# Reading antibody mutations against a lipoyl-binding domain

The binder, an antibody Fv, covers a patch of strands and adjoining loops on a lipoyl-binding domain-containing protein. This surface mixes acidic side chains, threonines, small nonpolar residues and exposed backbone. All structures and binding effects here are computed, not measured.

Target sequence: MSEVDFTLPQLAETLTEGTVTRWLKQPGDQVAEGEPLVEVETDKVNNQLESPVAGTLSEIVAPEGGTVPVGALLARLRTEKR

Starting design: VH: QVQLQESGPGLVKPSETLSLTCTVSGFSLSSYIVHWVRQAPGKGLEWLGVILSSGLTFYNTPFTSRLTISVDTSKNQFSLKLSSVTAADTAVYYCAREDSIGRRHWGQGTLVTVSS VL: EIVLTQSPDFQSVTPKEKVTITCRASQSVGTALHWYQQKPDQSPKLLIKHATTLLSGIPSRFSGSGSGTDFTLTINSLEAEDAATYYCQQPFSNQRTFGQGTKLEIK

Predicted structure:
């Protein structure tokens, strides 16, 4: 099993940060590739960010209500495939 | 040009409710994050809470039983209500906008004195 | 709650000197750490966001560094107008906190 970093992507060209509004999954939950994990609010858009892999959400790093920069670690995932 | 202006009564009696309004101009209210921060005379900055454009609020833990932050988008206004005030709530109160594109906007602040 | 502890609380400084102010967080905030300047009778002014990003209109003598728990604000050649109180602030958690402040005076 390998660990995958789930980071805040560049959702718009000028975006520098985002605020986590709600985690849709909890540590220990299984997730599919493309499954919504978290909602992030920016100045103009509330976005659902999706899992890049199938696996398990192992750790939430960026808590609900916090504001973090683009590229910040939001969560860690564990993939069951090699 | 973005501007925020706090307004409300400068004097509030103990045990009553402190009510403040933050009026916003210079941008659309459809998406933004607004904080309330206060500063007692001669003291440091104290974060009170935030309201997100979704309407979600987060409050500083000591204030959760007394503090309400809200928005009225039809009036371009944010509101703060703090109940059961004491002299310890005497402070300059600020509203501040936080956004994801690097803009930071603070109001001028308004002094609220809690006194009989 | 994430406690931010600044050092020093107060410093009297000669113009043109380099000034360093530190902020230590009780737990990691990644790079989600802001620096504010507040002059007497004024609103706080954001200088640096997310540890290192200097805001537009802020003089280049200001810089920030650090990540995790240890952060530094540097003023490379202090000017008289820099007399103010400086605060670090973390937006990382829903319980945002400020440091206690560092007051700089010019001699």
């Amino acid at each position: 099993m390998s660990e995958v970093d789930f980071t805040l992507p560049q959702l718009a060209e000028t975006l520098t940060e985002g605020t986590v509004t709600r985690w849709l999954k909890q540590p220990g939950d299984q997730v599919a590739e493309g499954e919504p994990l978290v909602e992030v609010e920016t100045d103009k858009v509330n976005n659902q960010l999706e899992s890049p892999v199938a696996g398990t959400l192992s750790e939430i790093v960026a808590p609900e209500g916090g504001t973090v920069p683009v590229g910040a670690l939001l969560a860690r995932l564990r993939t069951e495939k090699r | 040009q973005v501007q925020l202006q706090e307004s409300g009564p400068g004097l509030v009696k103990p045990s009553e409710t402190l009510s403040l309004t933050c009026t916003v101009s210079g941008f659309s209210l459809s998406s933004y994050i607004v904080h309330w921060v206060r500063q007692a005379p001669g003291k440091g900055l104290e974060w009170l809470g935030v309201i997100l454009s979704s309407g979600l609020t987060f409050y500083n833990t000591p204030f959760t039983s007394r503090l309400t932050i809200s928005v009225d988008t039809s009036k371009n206004q944010f509101s703060l209500k703090l109940s059961s005030v004491t002299a310890a709530d005497t402070a300059v109160y600020y509203c501040a906008r936080e956004d994801s594109i690097g803009r930071r906007h603070w109001g001028q602040g308004t002094l609220v004195t809690v006194s009989s | 709650e994430i406690v931010l502890t600044q050092s020093p609380d107060f410093q009297s400084v000669t113009p043109k000197e380099k000034v360093t102010i530190t902020c230590r967080a009780s737990q990691s905030v990644g790079t989600a750490l802001h620096w504010y300047q507040q002059k007497p009778d004024q609103s706080p002014k954001l200088l640096i966001k997310h540890a290192t990003t200097l805001l537009s209109g802020i003089p280049s003598r200001f810089s920030g560094s650090g990540s995790g728990t240890d952060f530094t604000l540097t003023i490379n050649s202090l000017e008289a107008e820099d007399a103010a109180t400086y605060y670090c602030q973390q937006p990382f958690s829903n319980q945002r906190t400020f440091g206690q402040g560092t007051k700089l005076e010019i001699k």

HC and LC mark the binder's heavy and light chains, and residues with neither label belong to the target. Numbering runs sequentially along each chain.

## 1. HC E98→L / HC S100→N / LC F92→I

Is binding impaired by these mutations?

Prediction: Yes, severely. In the starting design, HC E98 sits near the like-charged E17, HC S100 hydrogen-bonds through its backbone to T16 and E17, and LC F92 rests against V61, A62, P63 and V68. The mutant cannot be placed reliably on the target, so its contacts offer no explanation.

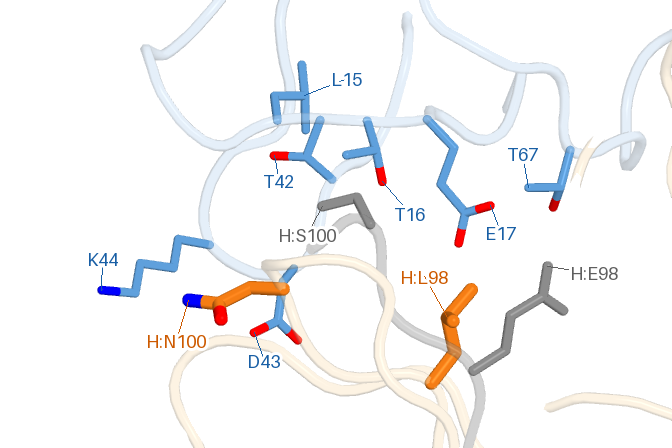
HC S100→N and HC E98→L are overlaid on the earlier pose near T16, E17 and T42, with old side chains gray, new ones orange and target residues blue. The close-ups each come from a single predicted structure, whose polar contacts are dashed; the discussion ignores those that don't recur across predictions.

## 2. HC S54→R / LC N94→Q

Make a call on this pair: keep, cut or indifferent?

Prediction: Keep; binding improves. HC S54's hydrogen bond to E41 becomes a salt bridge from arginine, while LC Q94 lies against G65 as asparagine does. HC L52 gains contact with E41, and HC S31 loses its bond to K44. Charge pairing plausibly helps, though the mutations arrive together. This becomes the best design so far.

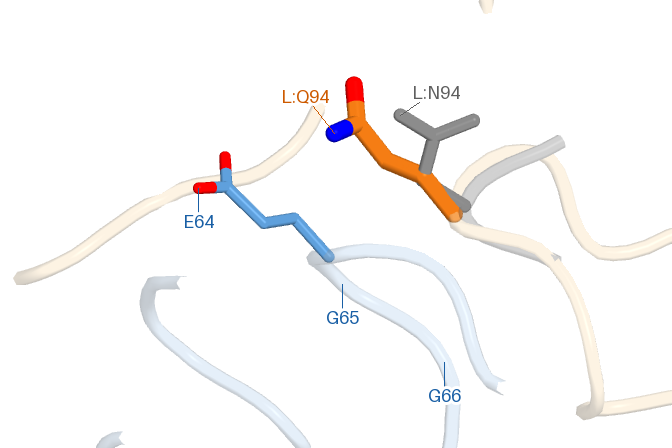
LC N94→Q is shown with E64, G65 and G66.

## 3. LC P91→Q

Would this mutation strengthen the binder's grip?

Prediction: No, binding stays roughly where it is. Glutamine keeps proline's backbone hydrogen bond with T67 and adds a bond to E17. Contacts also shift around T16, which loses its bond from LC K49, so gains and losses may cancel. Proline stays.

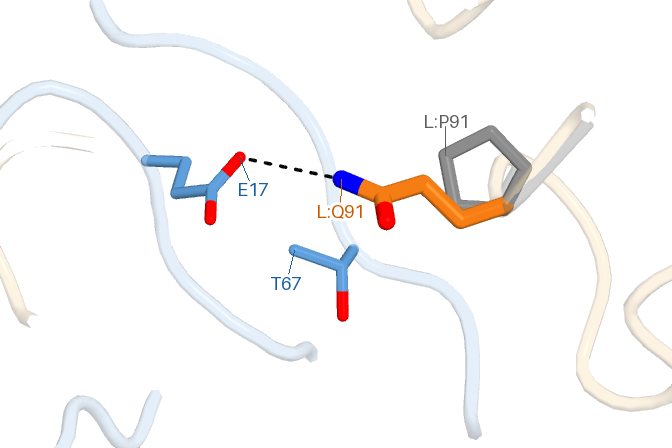
LC P91→Q is shown with E17 and T67.

## 4. HC R54→N

Pick the word for this mutant's binding: stronger or weaker?

Prediction: Much weaker. The salt bridge to E41 disappears, and asparagine finds no lasting partner. It apparently reproduces neither arginine's charged reach nor the original serine's hydrogen bond.

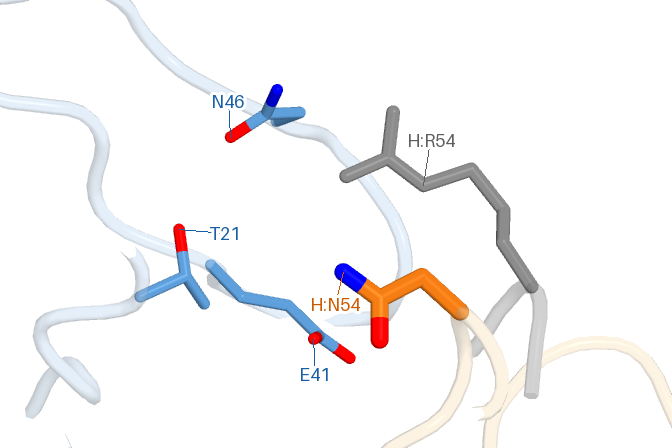
HC R54→N is shown with T21, E41 and N46.

## 5. HC F58→T

Does this mutation leave binding unchanged?

Prediction: No, binding drops sharply. The phenylalanine ring lies against G65, a contact threonine fails to keep. HC L52 and HC R54 also lose interactions with E41, suggesting that the ring helps position the neighboring loop.

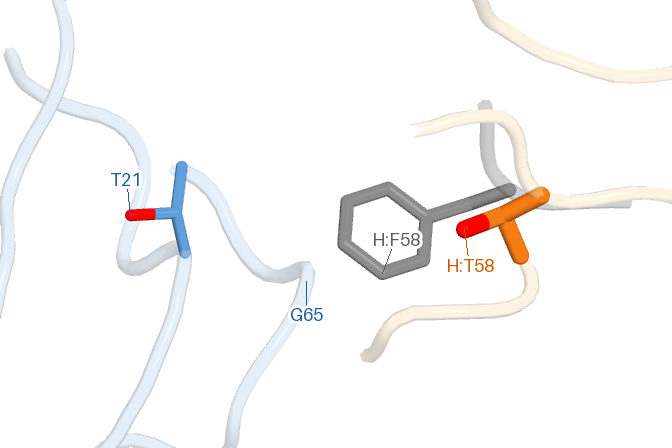
HC F58→T is shown with T21 and G65.

## 6. HC I33→T

In short, what is this mutation's expected effect on binding?

Prediction: It enhances binding, although the contacts do not explain why. Threonine gives up isoleucine's contact with T42. HC R54 trades its E41 salt bridge for packing and a backbone hydrogen bond, while HC R97 loses its salt bridge to D43 and HC S100 a backbone bond to T16. The mutant becomes the best design so far.

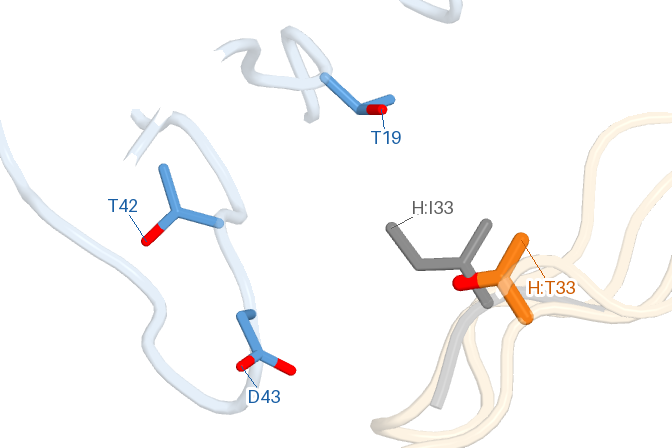
HC I33→T is shown with T19, T42 and D43.

## 7. HC S31→A / HC S100→T / LC R96→Y

Do these mutations impair binding?

Prediction: Yes, greatly. Beforehand, HC S31 bonds to the K44 backbone, HC S100 grazes D43, and LC R96 bonds to T67 and the G65 backbone. No dependable bound arrangement emerges for the mutant. Disrupting those hydrogen bonds is a plausible cause, but no single mutation can be blamed.

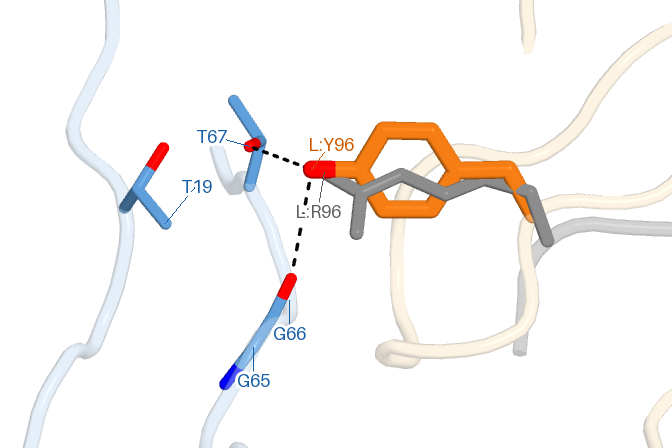
LC R96→Y is shown with T19, G65, G66 and T67.

## 8. HC S31→E

What is the call on this mutation: keep, cut or indifferent?

Prediction: Indifferent; binding is flat. Glutamate still rests against K44 but lacks serine's hydrogen bond to its backbone, so that bond seems dispensable. The mutant is set aside.

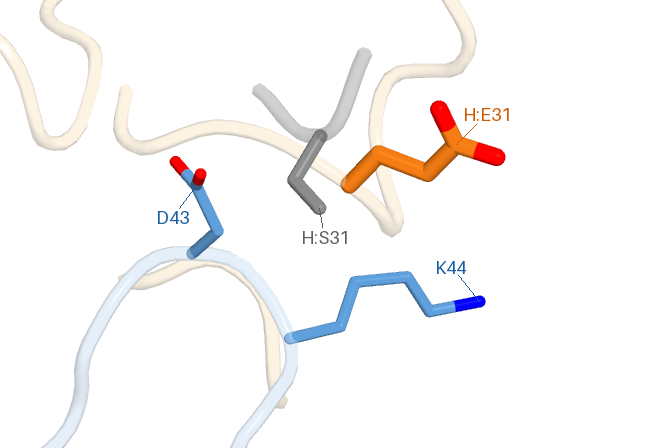
HC S31→E is shown with D43 and K44.

## 9. HC R54→S / LC F92→I / LC Q94→I

Would these mutations tighten the binder's hold?

Prediction: No, they weaken it greatly. They alter the residues facing E41 and N46, the nonpolar patch around V61 and V68, and G65, respectively. The mutant's placement is uncertain, leaving its new contacts unknown. It shares LC F92→I with mutant 1, which casts suspicion on losing the ring.

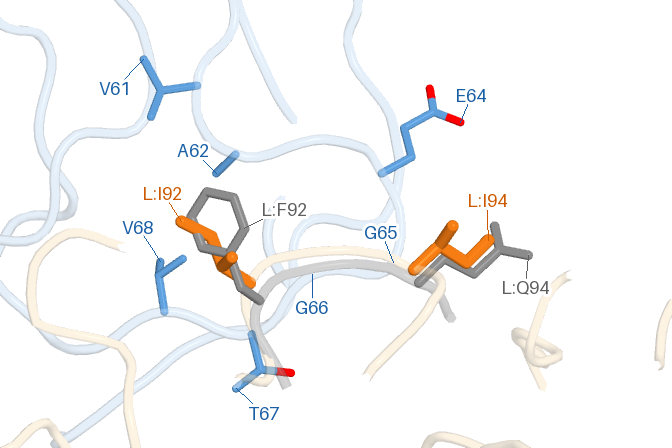
LC F92→I and LC Q94→I are shown with V61, A62, G65 and V68.

## 10. HC L56→R / HC R104→Y

Is this mutant's binding stronger or weaker?

Prediction: Weaker. At HC 56, leucine's packing against T21 gives way to a hydrogen bond from arginine to the T21 backbone. Neither residue at HC 104 holds a lasting target contact here, so the contacts leave the decline unexplained.

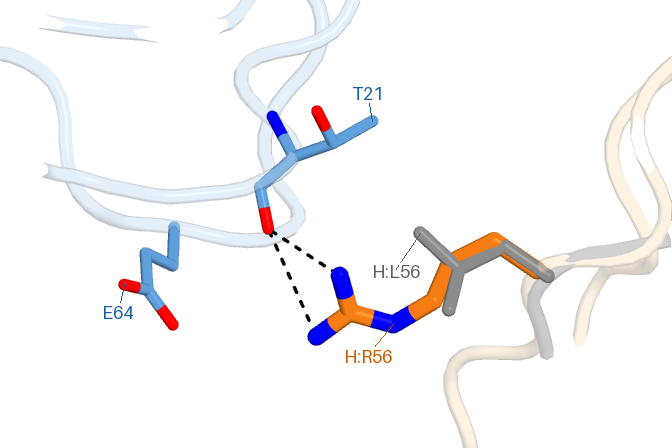
HC L56→R is shown with T21 and E64.

## 11. HC R54→S / HC E98→F / LC Q94→G

Does this combination leave binding unchanged?

Prediction: Yes, about unchanged. HC S54 hydrogen-bonds to E41 but lacks arginine's packing, and LC G94 only brushes the G65 region. HC F98 removes a negative charge near E17 without engaging the target, while HC S100 regains backbone bonds to T16 and E17. These effects may balance, and the mutant is not carried forward.

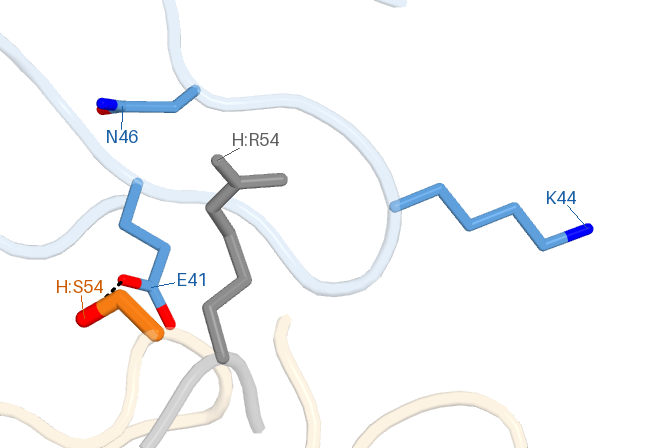
HC R54→S is shown with E41, K44 and N46.

## 12. HC S31→R / HC R54→A / LC P91→T

What effect on binding is expected from these mutations?

Prediction: Binding is greatly diminished. The replaced residues hydrogen-bond to K44, E41 and T67, respectively, and the mutant settles into no trustworthy position. Arginine beside K44 could be repelled, and alanine offers E41 no polar side chain, but both explanations are conjecture.

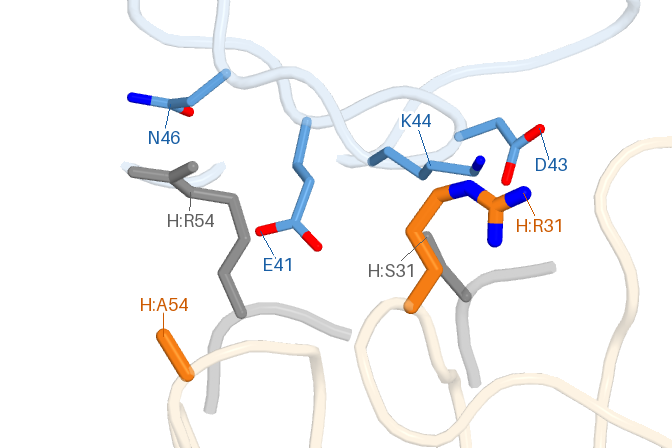
HC S31→R and HC R54→A are overlaid on the earlier pose near E41, D43, K44 and N46.

## 13. HC E98→I

Is binding impaired by this mutation?

Prediction: Yes, impaired. Glutamate sits near the equally negative E17, whereas isoleucine only skims it. Relieving that apparent repulsion brings no net gain, perhaps because glutamate supports the shape of its own loop.

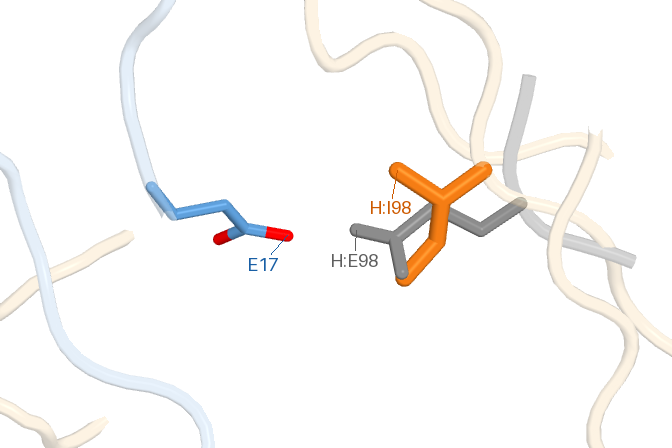
HC E98→I is shown with E17.

## 14. HC L56→R / LC F92→I / LC Q94→T

Make a call on this combination: keep, cut or indifferent?

Prediction: Cut; binding is far worse. HC R56 replaces packing against T21 with a bond to its backbone and a salt bridge to E64. LC T94 bonds to the E64 backbone instead of lying against G65. LC I92 keeps A62 and V68 but loses V61 and P63, suggesting that the new polar contacts cannot replace the ring's broad coverage.

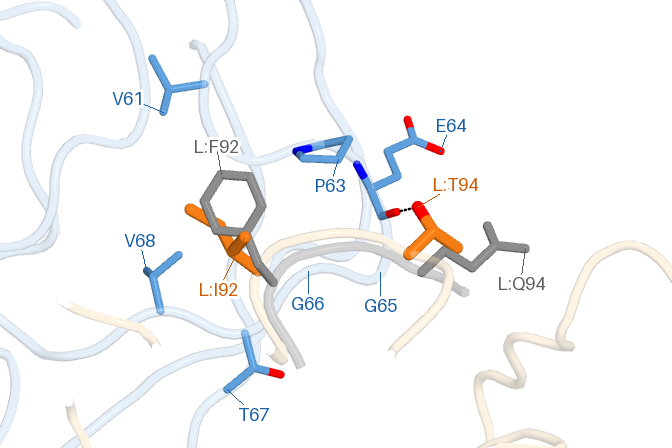
LC F92→I and LC Q94→T are shown with V61, P63, E64 and V68.

## 15. HC L56→I / LC K49→R / LC R96→N

Would these mutations strengthen the grip on the target?

Prediction: No, they weaken it sharply. HC I56 still touches T21, and LC R49 keeps the E17 salt bridge while adding a bond to T16. The shorter LC N96 loses arginine's bonds to G65 and T67, making it the likeliest cause, although HC R54 also lets go of E41, and LC Q94 of G65.

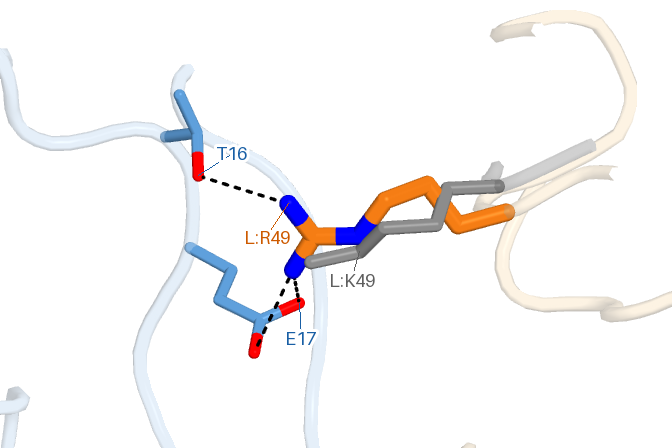
LC K49→R is shown with T16 and E17.

## 16. HC S30→Y

Which word fits this mutant's binding: stronger or weaker?

Prediction: Neither; about equal. Serine and tyrosine both lack a persistent target contact, so the added ring apparently has little to act on. Serine stays.

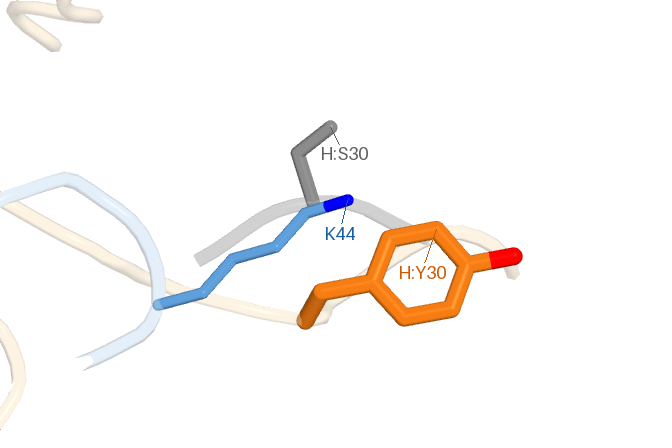
HC S30→Y is shown with K44.

## 17. HC L56→R / HC E98→I

Does this pair leave binding unchanged?

Prediction: Yes, roughly. HC R56 again swaps packing for a bond to the T21 backbone, and HC I98 replaces the charge near E17 with a glancing contact. Since HC E98→I alone is unfavorable, arginine appears to offset its cost. The pair is not adopted.

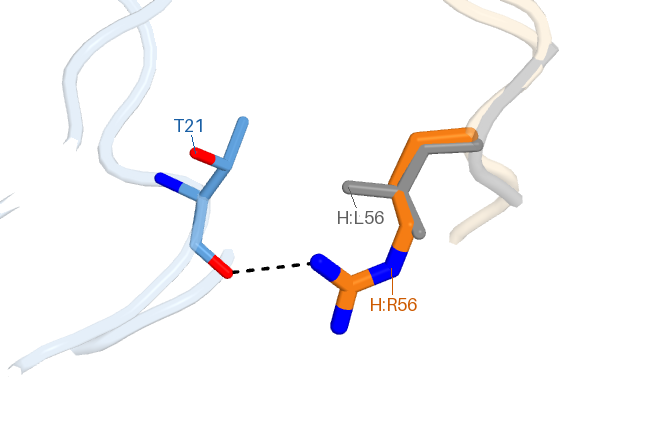
HC L56→R is shown with T21.

## 18. HC S31→E / HC L56→R / LC Q95→T

Briefly, how are these mutations expected to affect binding?

Prediction: They enhance it. HC E31 loses serine's bond and only grazes K44, HC R56 trades packing for the T21 backbone bond, and LC 95 has no lasting target contact before or after. Mutants 8 and 17 point toward arginine as a contributor, but its share is not isolated here. All three mutations are kept.

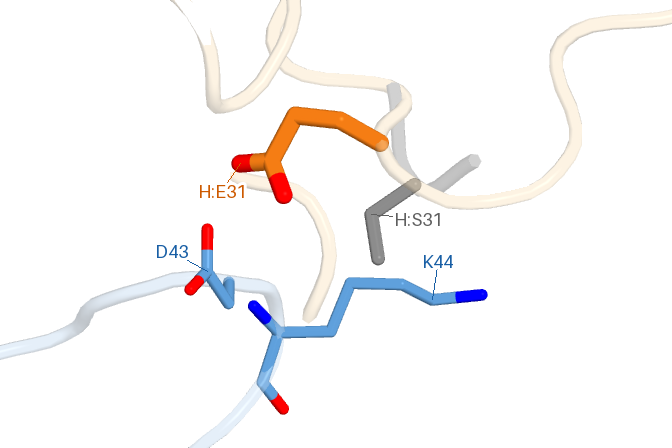
HC S31→E is shown with D43 and K44.

## The resulting design

Mutant 18 is the overall best, with far better predicted binding than the start. It carries HC S31→E / HC I33→T / HC S54→R / HC L56→R / LC N94→Q / LC Q95→T.

Final design: VH: QVQLQESGPGLVKPSETLSLTCTVSGFSLSEYTVHWVRQAPGKGLEWLGVILSRGRTFYNTPFTSRLTISVDTSKNQFSLKLSSVTAADTAVYYCAREDSIGRRHWGQGTLVTVSS VL: EIVLTQSPDFQSVTPKEKVTITCRASQSVGTALHWYQQKPDQSPKLLIKHATTLLSGIPSRFSGSGSGTDFTLTINSLEAEDAATYYCQQPFSQTRTFGQGTKLEIK

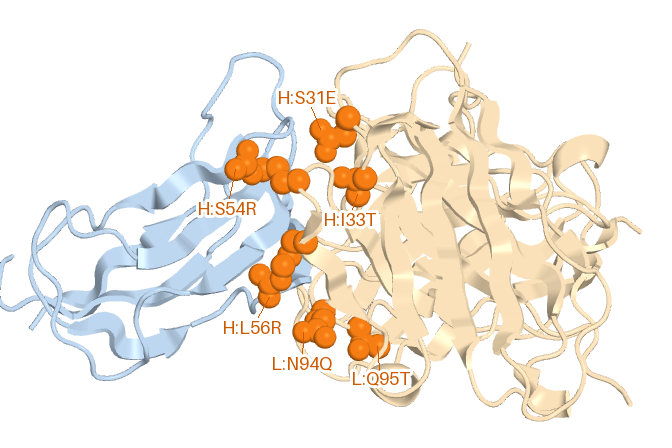
The whole final complex shows the target in pale blue, the binder in pale orange and side chains that differ from the start as orange spheres.

## What this target wants from a binder

On the light chain, the predictions favor an aromatic ring at LC 92 spanning V61, A62, P63 and V68, and a long hydrogen-bond donor, arginine, at LC 96 for G65 and T67. Every mutant replacing either fares far worse, though always with other mutations present. LC K49 and LC H50 supply polar partners for E17, and LC P91 pairs backbones with T67.

On the heavy chain, they favor arginine at HC 54, lying along E41 and K44 to N46, with HC L52 against T19 and E41 and the HC F58 ring against G65. Threonine is preferred to isoleucine at HC 33. Arginine at HC 56 reaches the T21 backbone, with results that depend on the accompanying mutations.

The predictions argue against asparagine at HC 54, threonine at HC 58 and isoleucine alone at HC 98. Adding polar contacts or removing a like charge does not by itself assure better modelled binding.